Nanobody design against a DUF465 domain-containing protein

The nanobody covers a mostly helical surface of a DUF465 domain-containing protein from Sphingomonadales, where exposed leucines lie among charged side chains next to a largely nonpolar loop. All structures and binding effects here are computed predictions, not experimental findings.

Target sequence: MSHTPHELVDLFPLATQKIHDLKQSDTHFATLADRYHMLNRHIHRIDTGIEAASDDRTEALKKERLSLLDAVSAALDHAPPSAS

Starting nanobody: QVQLQESGGGLVQPGGSLRLSCAASGYTGRQYGSNWVRQAPGEGREWVSGISWSGRTTYYADSVKGRFTIARDNVKNTLYLLMDSLKSDDTAVYYCARLFYDYDSLNFEIYWGQGTQVTVSS

The two are predicted to dock like this:
């Protein structure tokens, strides 16, 4: 059970192997995925009260997370099928 | 608050076909991903099929590839699972699980339907 919600494996449960393979073969994708993970965990600290942030800053971080997810989603759509 | 309602289940003979539907209401955000999940008696949940936010990419578990087709109708806000060549092993309760982005909270929310029973029996 994940401590942090909204991780990529939670959002793309049938694409876990494809994500894994693409992170190993595509440096740009790996960077996007790493940025998503870091940002999502940052937002989680704010959402759970461990870290303080203004409403404006929290909104900006969540909008950036959506932008990263859109980039990840597009990369998954254009990548060839994984040999699962 | 999003509410999901599955329909289309029933009793069917092996080799038969069914179309499952999952209608969403109360939705005001962006739909991100949509999936069908099934659970047979005494077993864990199995993720059966999924469709990406764009609709471009579909995913299928190996157990159903070539027999099941996922589809989405954005006008009716409805997810479908077309099931052909049904086998006894396909007997299960089928749930839709749909991921939405909530513009108010700026978070992702996964919503589950109540399930529809599919029984494949001679």
């Amino acid at each position: 059970m994940s401590h942090t919600p909204h991780e990529l494996v939670d959002l793309f449960p049938l694409a876990t192997q494809k994500i894994h393979d693409l992170k190993q073969s595509d440096t740009h994708f790996a960077t996007l995925a790493d940025r998503y993970h870091m940002l999502n965990r940052h937002i989680h600290r704010i959402d759970t009260g461990i870290e303080a942030a203004s409403d404006d800053r929290t909104e900006a971080l969540k909008k950036e997370r959506l932008s990263l997810l859109d980039a990840v989603s597009a990369a998954l759509d254009h990548a060839p099928p994984s040999a699962s | 608050q999003v509410q999901l309602q599955e329909s289309g289940g029933g009793l069917v003979q092996p080799g038969g076909s069914l179309r499952l539907s999952c209608a969403a209401s109360g939705y005001t955000g962006r739909q991100y991903g949509s999936n069908w999940v099934r659970q047979a008696p005494g077993e864990g949940r199995e993720w059966v099929s999924g469709i990406s936010w764009s609709g471009r990419t579909t995913y299928y578990a190996d157990s159903v590839k070539g027999r099941f087709t996922i589809a989405r109708d954005n006008v009716k806000n409805t997810l479908y699972l077309l099931m052909d060549s049904l086998k006894s092993d396909d007997t299960a309760v089928y749930y839709c699980a749909r991921l939405f982005y909530d513009y108010d909270s700026l978070n992702f929310e996964i919503y589950w339907g109540q399930g529809t029973q599919v029984t494949v029996s001679s």

Numbering runs sequentially along each chain, without an antibody scheme. At the start, the binder's CDR1 meets target L66, L69 and D70, while CDR2 gathers around target D77. CDR3 reaches target H6, L11 and the helix from E59 to L69. Each design is built on the running best, and its mutations are kept only if predicted binding improves.

1. Is Y59G+N107S+F108Y predicted to make the nanobody a weaker binder? Yes, a much weaker one. In the starting binder, Y59 of CDR2 lies against target L14 and A15. In CDR3, N107 hydrogen-bonds to target R65, and F108 nestles among target H6, L11, R65, L66 and L69. The variant has no reliable modelled pose. Removing a ring, shortening a polar side chain and bringing a hydroxyl near leucines could each contribute.

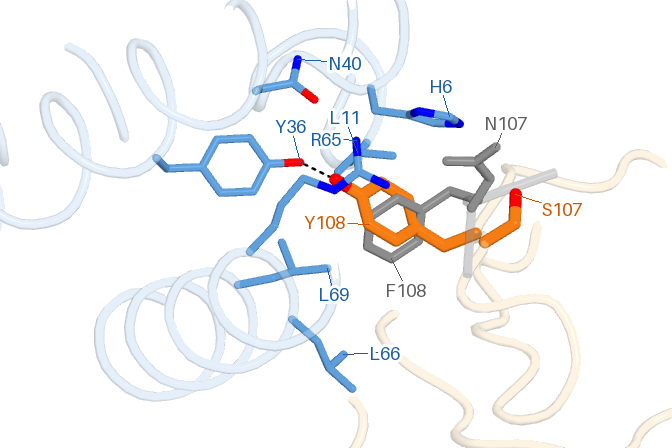
Binder mutations F108Y+N107S near target H6, L11, R65 and L69, with old side chains gray, new ones orange and target residues blue. The close-ups each come from a single predicted structure, whose polar contacts are dashed; a bond that most other predictions lack is treated as absent in the text.

2. Is the Y32R+S54P variant a poorer binder than the running best in the model? Yes, it is predicted to be poorer. Binder Y32 in CDR1 covers target L66 and L69 and hydrogen-bonds to D70, while binder S54 in CDR2 bonds to target D77. The new contacts are uncertain, but arginine may cover leucines less well than a ring, and proline cannot donate a hydrogen bond.

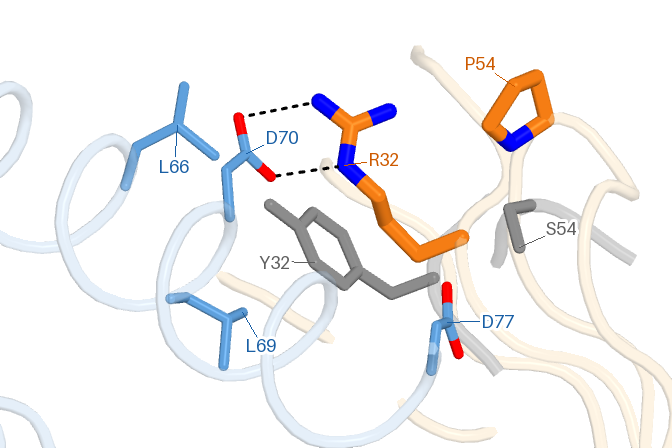
Binder mutations Y32R+S54P with target L66, L69, D70 and D77.

3. Only variants that improve predicted binding are worth keeping. Does L99D+S105T qualify? It doesn't; computed binding falls sharply. In the binder's CDR3, L99 rests on target L11, and S105 grazes target K62. The variant cannot be placed with confidence. Aspartate is the likelier culprit, since it puts negative charge beside a leucine and near target D10, but neither mutation is tested alone.

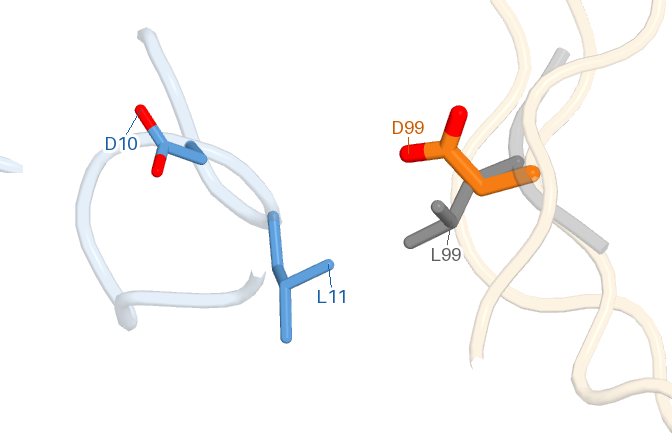
Binder mutation L99D with target D10 and L11.

4. Does G33Q+Y101P reduce the binder's predicted hold on the target? No, the modelled hold becomes far firmer. Binder G33 in CDR1 has no lasting contact, whereas Q33 lies against target F12 and hydrogen-bonds to the P13 backbone. In CDR3, P101 only brushes target L66, which Y101 covers, and binder Y103 takes up contact there. Binder Y32 trades target L66 for S73, binder S52 settles against target D77, and binder L106 loses its backbone bond to target R65. Reaching the target loop plausibly helps, though credit belongs to the pair. This becomes the running best.

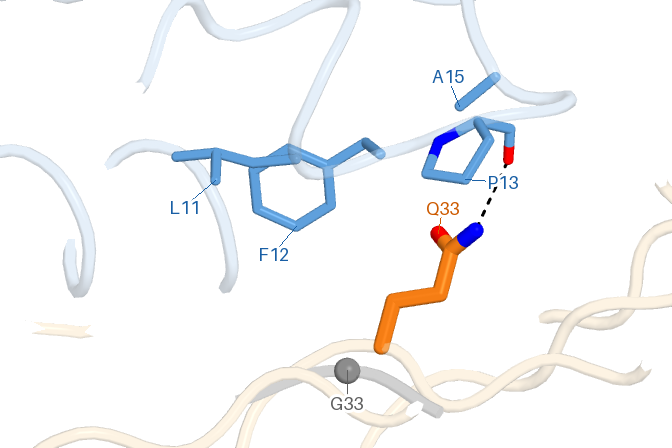
Binder mutation G33Q with target L11, F12, P13 and A15.

5. Does Y32W+R56H+L106V make for a weaker binder in the model? Yes, it is predicted to be far weaker. Binder W32 keeps the tyrosine's contacts with target L69, D70 and S73, and V106 in CDR3 keeps the leucine's with target E59, K62, K63 and L66. In CDR2, H56 loses the arginine's hydrogen bond to target H78, and binder F108 loses its backbone bond to target H6. These losses may matter, but the contacts hardly explain so large a drop.

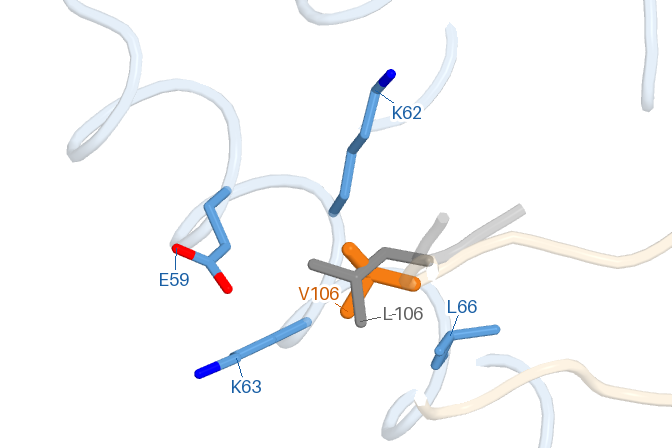
Binder mutation L106V with target E59, K62, K63 and L66.

6. Is the N35M+T57Y+I110H variant expected to bind more poorly than the running best? Yes, much more poorly. Binder M35 in CDR1 and H110 in CDR3 make closer contact with target P13 and L11, respectively. In CDR2, T57 hydrogen-bonds to both the side chain and backbone of target D77; Y57 instead lies across target D77, H78 and A79, bonding to the A79 backbone. The added contacts may fail to repay the loss of threonine's compact polar fit.

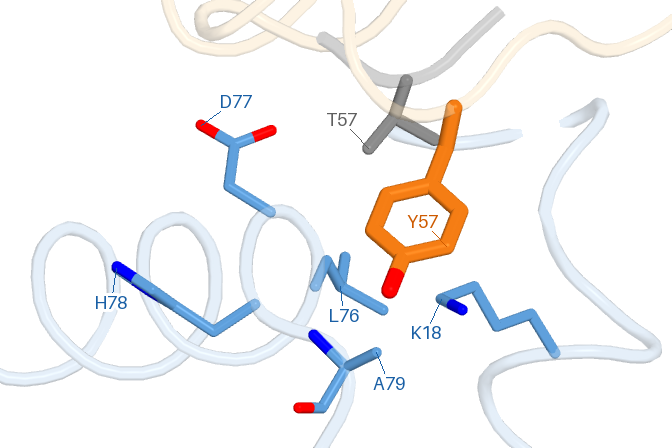
Binder mutation T57Y with target D77, H78 and A79.

7. Does R30K+F108P qualify as an improvement in predicted binding? It qualifies; computed binding goes up. Binder K30 in CDR1 still touches target D70, though here without the arginine's salt bridge. Binder P108 gives up target R65 but retains H6, L11, L66 and L69, including the backbone bond to H6. Binder L99 gains target F12, binder P101 takes over from Y103 on target L66, and binder S105 gains a backbone bond to target K62. Proline may favorably shape CDR3, although its effect is not isolated. Both mutations carry forward.

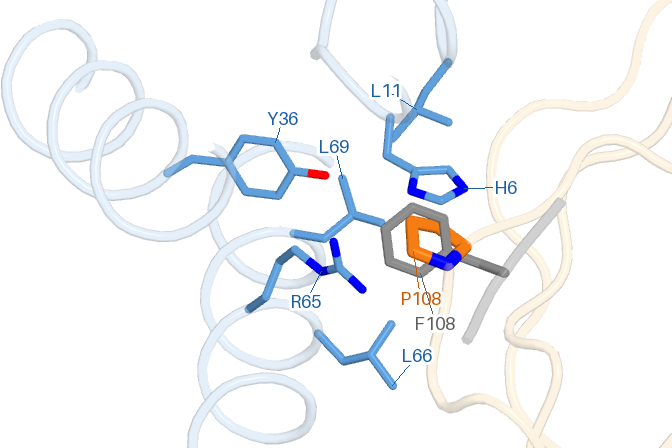
Binder mutation F108P with target H6, L11, R65, L66 and L69.

8. Does Y32R+N107W loosen the modelled hold on the target? Yes, the predicted hold is greatly reduced. In the running best, binder Y32 contacts target L69, D70 and S73, while binder N107 touches target H6 and hydrogen-bonds to R65. No dependable pose emerges for the variant. Arginine again removes the CDR1 ring, and tryptophan may be too bulky for the asparagine's place.

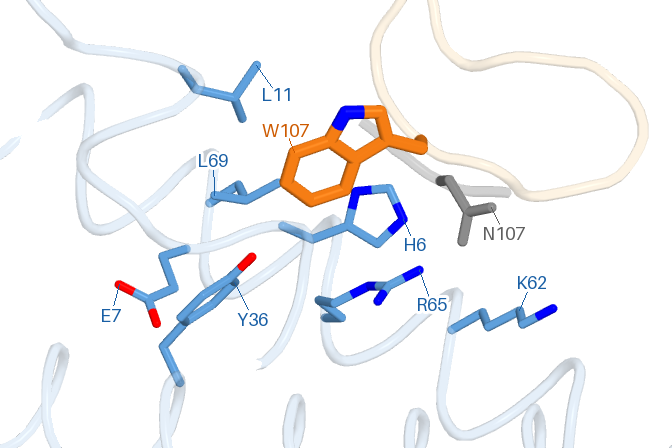
Binder mutation N107W with target H6, L11, K62 and R65.

9. Is Y59L+L99I+N107D predicted to weaken the binder? Yes, by a wide margin. Beforehand, binder Y59 covers target L14 and A15, binder L99 covers target L11 and F12, and binder N107 bonds to target R65. Two replacements are hydrophobic and aspartate could pair with arginine, so the chemistry looks reasonable. Exact shape may matter, but without a trustworthy pose the cause stays open.

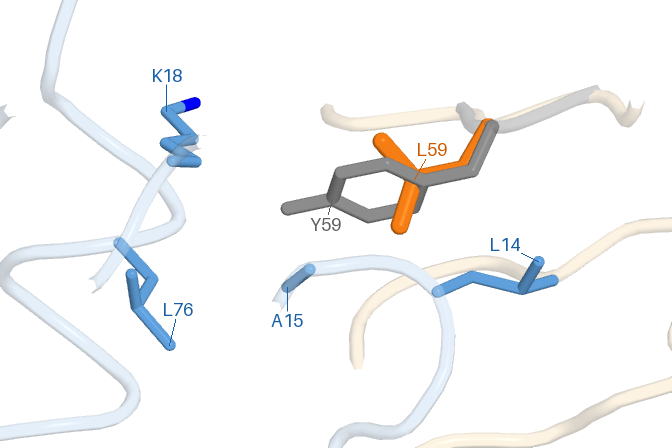
Binder mutation Y59L, laid onto the earlier design's pose, with target L14, A15, K18 and L76.

10. Is Q33Y+P108L a poorer predicted binder than the running best? Yes, a far poorer one. Binder Y33 still meets target F12. Binder L108 keeps target L11 and L69 but loses L66 and H6, including the backbone bond. Packing also disappears between binder P101 and target L66, and between binder S52 and target D77. Leucine may not support the loop shape that proline does, though the larger ring at binder position 33 could also cost something.

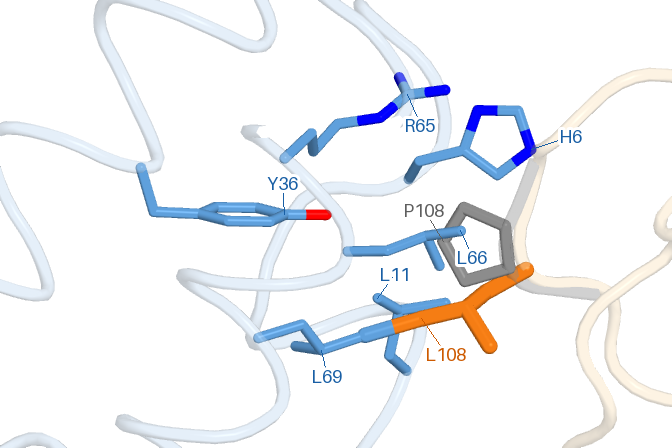
Binder mutation P108L with target H6, L11, L66 and L69.

11. With room only for predicted gains, does Q33G+L106G+P108F qualify? It doesn't; modelled binding drops steeply. Binder G33 loses target F12, and binder G106 only skims the helix that leucine covers. Binder F108 regains target R65, and binder Y32 and Y103 add packing, but binder L99, S105 and N107 lose contacts with target F12, K62 and H6, respectively. Stripping away two side chains probably outweighs the gains, and losing proline may add to the cost.

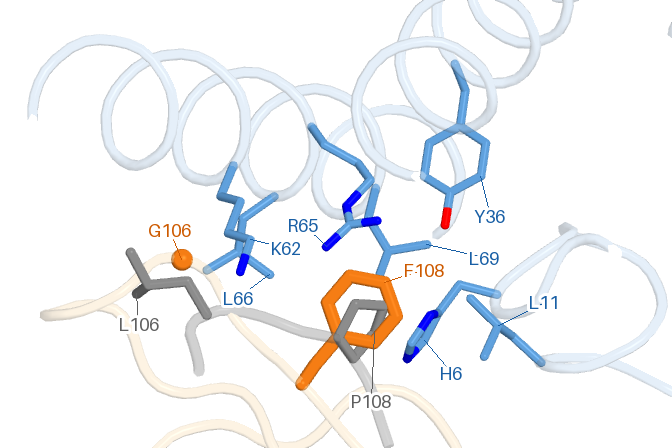
Binder mutations P108F+L106G with target H6, L11, K62, R65 and L66.

12. Does L99D+S105R reduce how well the binder is expected to hold on? Yes, the predicted hold is much reduced. Binder L99 sits on target L11 and F12, and binder S105 makes a backbone bond to target K62. The variant's placement is uncertain. Aspartate again brings charge to a nonpolar patch, while arginine could crowd or repel target K62 and R65.

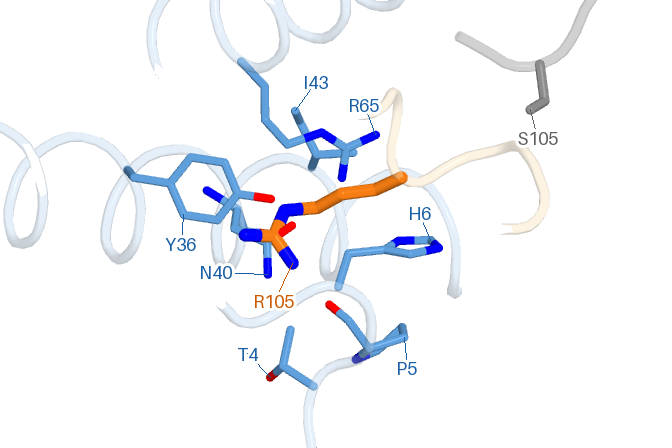
Binder mutation S105R, laid onto the earlier design's pose, with target H6, Y36, N40 and R65.

13. Does Q31E+P101V+S105T make the nanobody a weaker predicted binder? No, a stronger one. Binder position 31 in CDR1 has no persistent target contact before or after. Binder V101 meets target L66 as proline does, T105 preserves the backbone bond to target K62, and binder P108 loses target L66. These contacts do not explain the gain. Since S105T is tolerated here, L99D looks more suspect in design 3. This becomes the running best.

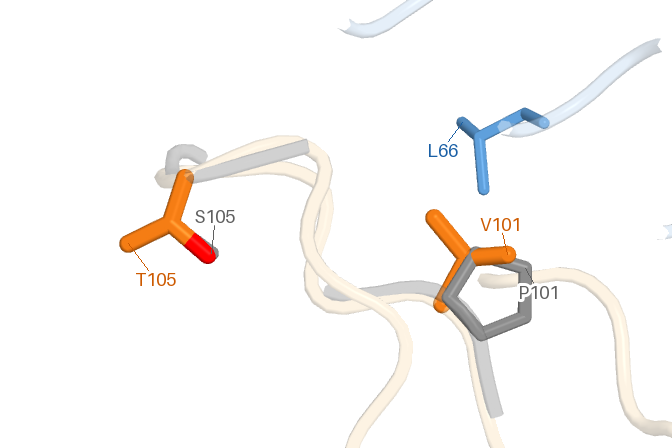
Binder mutations P101V+S105T with target L66.

14. Is the Y32L+T57N+L99K variant predicted to be a poorer binder than the running best? Yes, much poorer. Binder L32 keeps target L69 but loses D70 and S73. Binder N57 only grazes target D77, without threonine's hydrogen bonds. Binder K99 touches target L11 and bonds to the D10 and L11 backbones, but leaves F12. Binder W47, Y59 and L106 also lose packing, so the new bonds probably cannot offset such widespread losses.

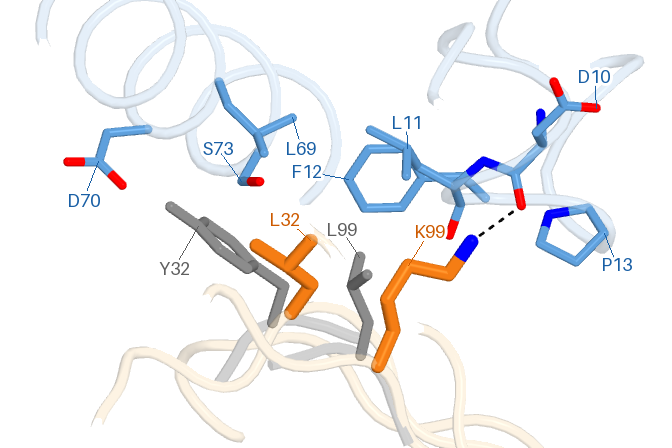
Binder mutations Y32L+L99K with target D10, L11, F12, L69, D70 and S73.

15. Does L106Q+P108L earn a place by improving predicted binding? It doesn't; computed binding goes far down. Binder Q106 retains target K62, K63 and L66, while binder L108 keeps its bond to target H6 and exchanges L11 for L66. Binder N107 gains a bond to target K62 as T105 loses one, and the binder's L99 and N107 slip off target F12 and H6. A more polar position 106 or an altered loop shape could be responsible.

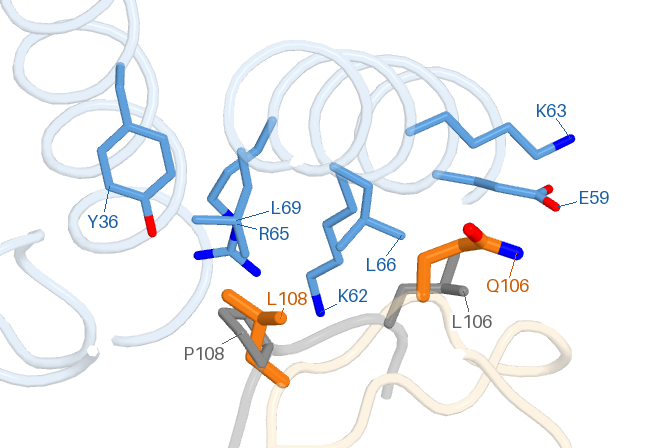
Binder mutations P108L+L106Q with target K62, K63, L66 and L69.

16. Does Y59K+L106I lessen the predicted hold on the target? Yes, the modelled hold is far weaker. Binder K59 leaves target L14 and A15, bonds to the L76, D77 and A79 backbones, and approaches the like-charged target K18. Binder I106 trades target K63 for E59 and adds a backbone bond to R65. Binder S52 and S54 both lose their bonds to target D77. Repulsion and a disturbed CDR2 plausibly outweigh the new contacts.

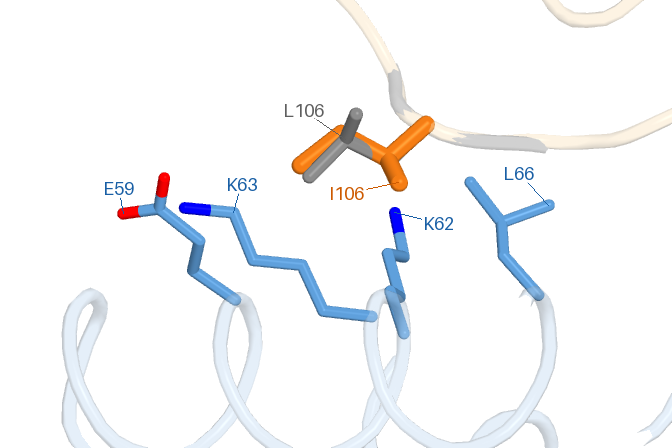
Binder mutation L106I with target E59, K62, K63 and L66.

The overall best is design 13, carrying R30K+Q31E+G33Q+Y101V+S105T+F108P. It is predicted to bind far better than the start, and its interface is modelled with confidence.

Final nanobody: QVQLQESGGGLVQPGGSLRLSCAASGYTGKEYQSNWVRQAPGEGREWVSGISWSGRTTYYADSVKGRFTIARDNVKNTLYLLMDSLKSDDTAVYYCARLFVDYDTLNPEIYWGQGTQVTVSS

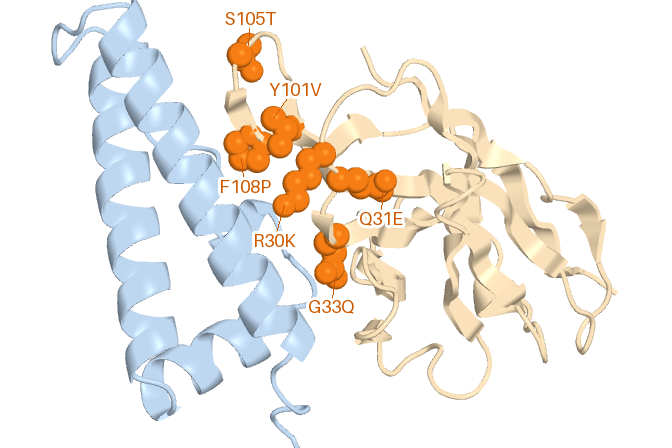
The whole final complex, with the target pale blue, the binder pale orange and side chains that differ from the start as orange spheres.

Because every design changes several residues, preferences at single positions are inferences. Around the target's acidic residues, the predictions favor well-placed polar partners. Binder S52, S54 and T57 supply small hydroxyl side chains to target D77, with binder R56 bonding to target H78. At target D70, binder K30 makes a salt bridge in the final model, and binder Y32 adds a hydrogen bond while its ring covers target L69.

Along target L11 to A15, the predictions favor aromatic cover from binder Y59 and framework W47, leucine at binder position 99 and glutamine at 33. Elsewhere in CDR3, they favor compact V101 and nonpolar L106 against target L66, a small residue at 105, the N107 amide beside target R65, and P108 against target H6, L11 and L69.

The predictions disfavor designs that put charge at binder positions 59 or 99, remove the ring at 32, or break the hydrogen bonds to target D77. Even conservative replacements of binder L99 and L106 appear only in designs with much weaker predicted binding, which suggests that shape matters here alongside hydrophobicity.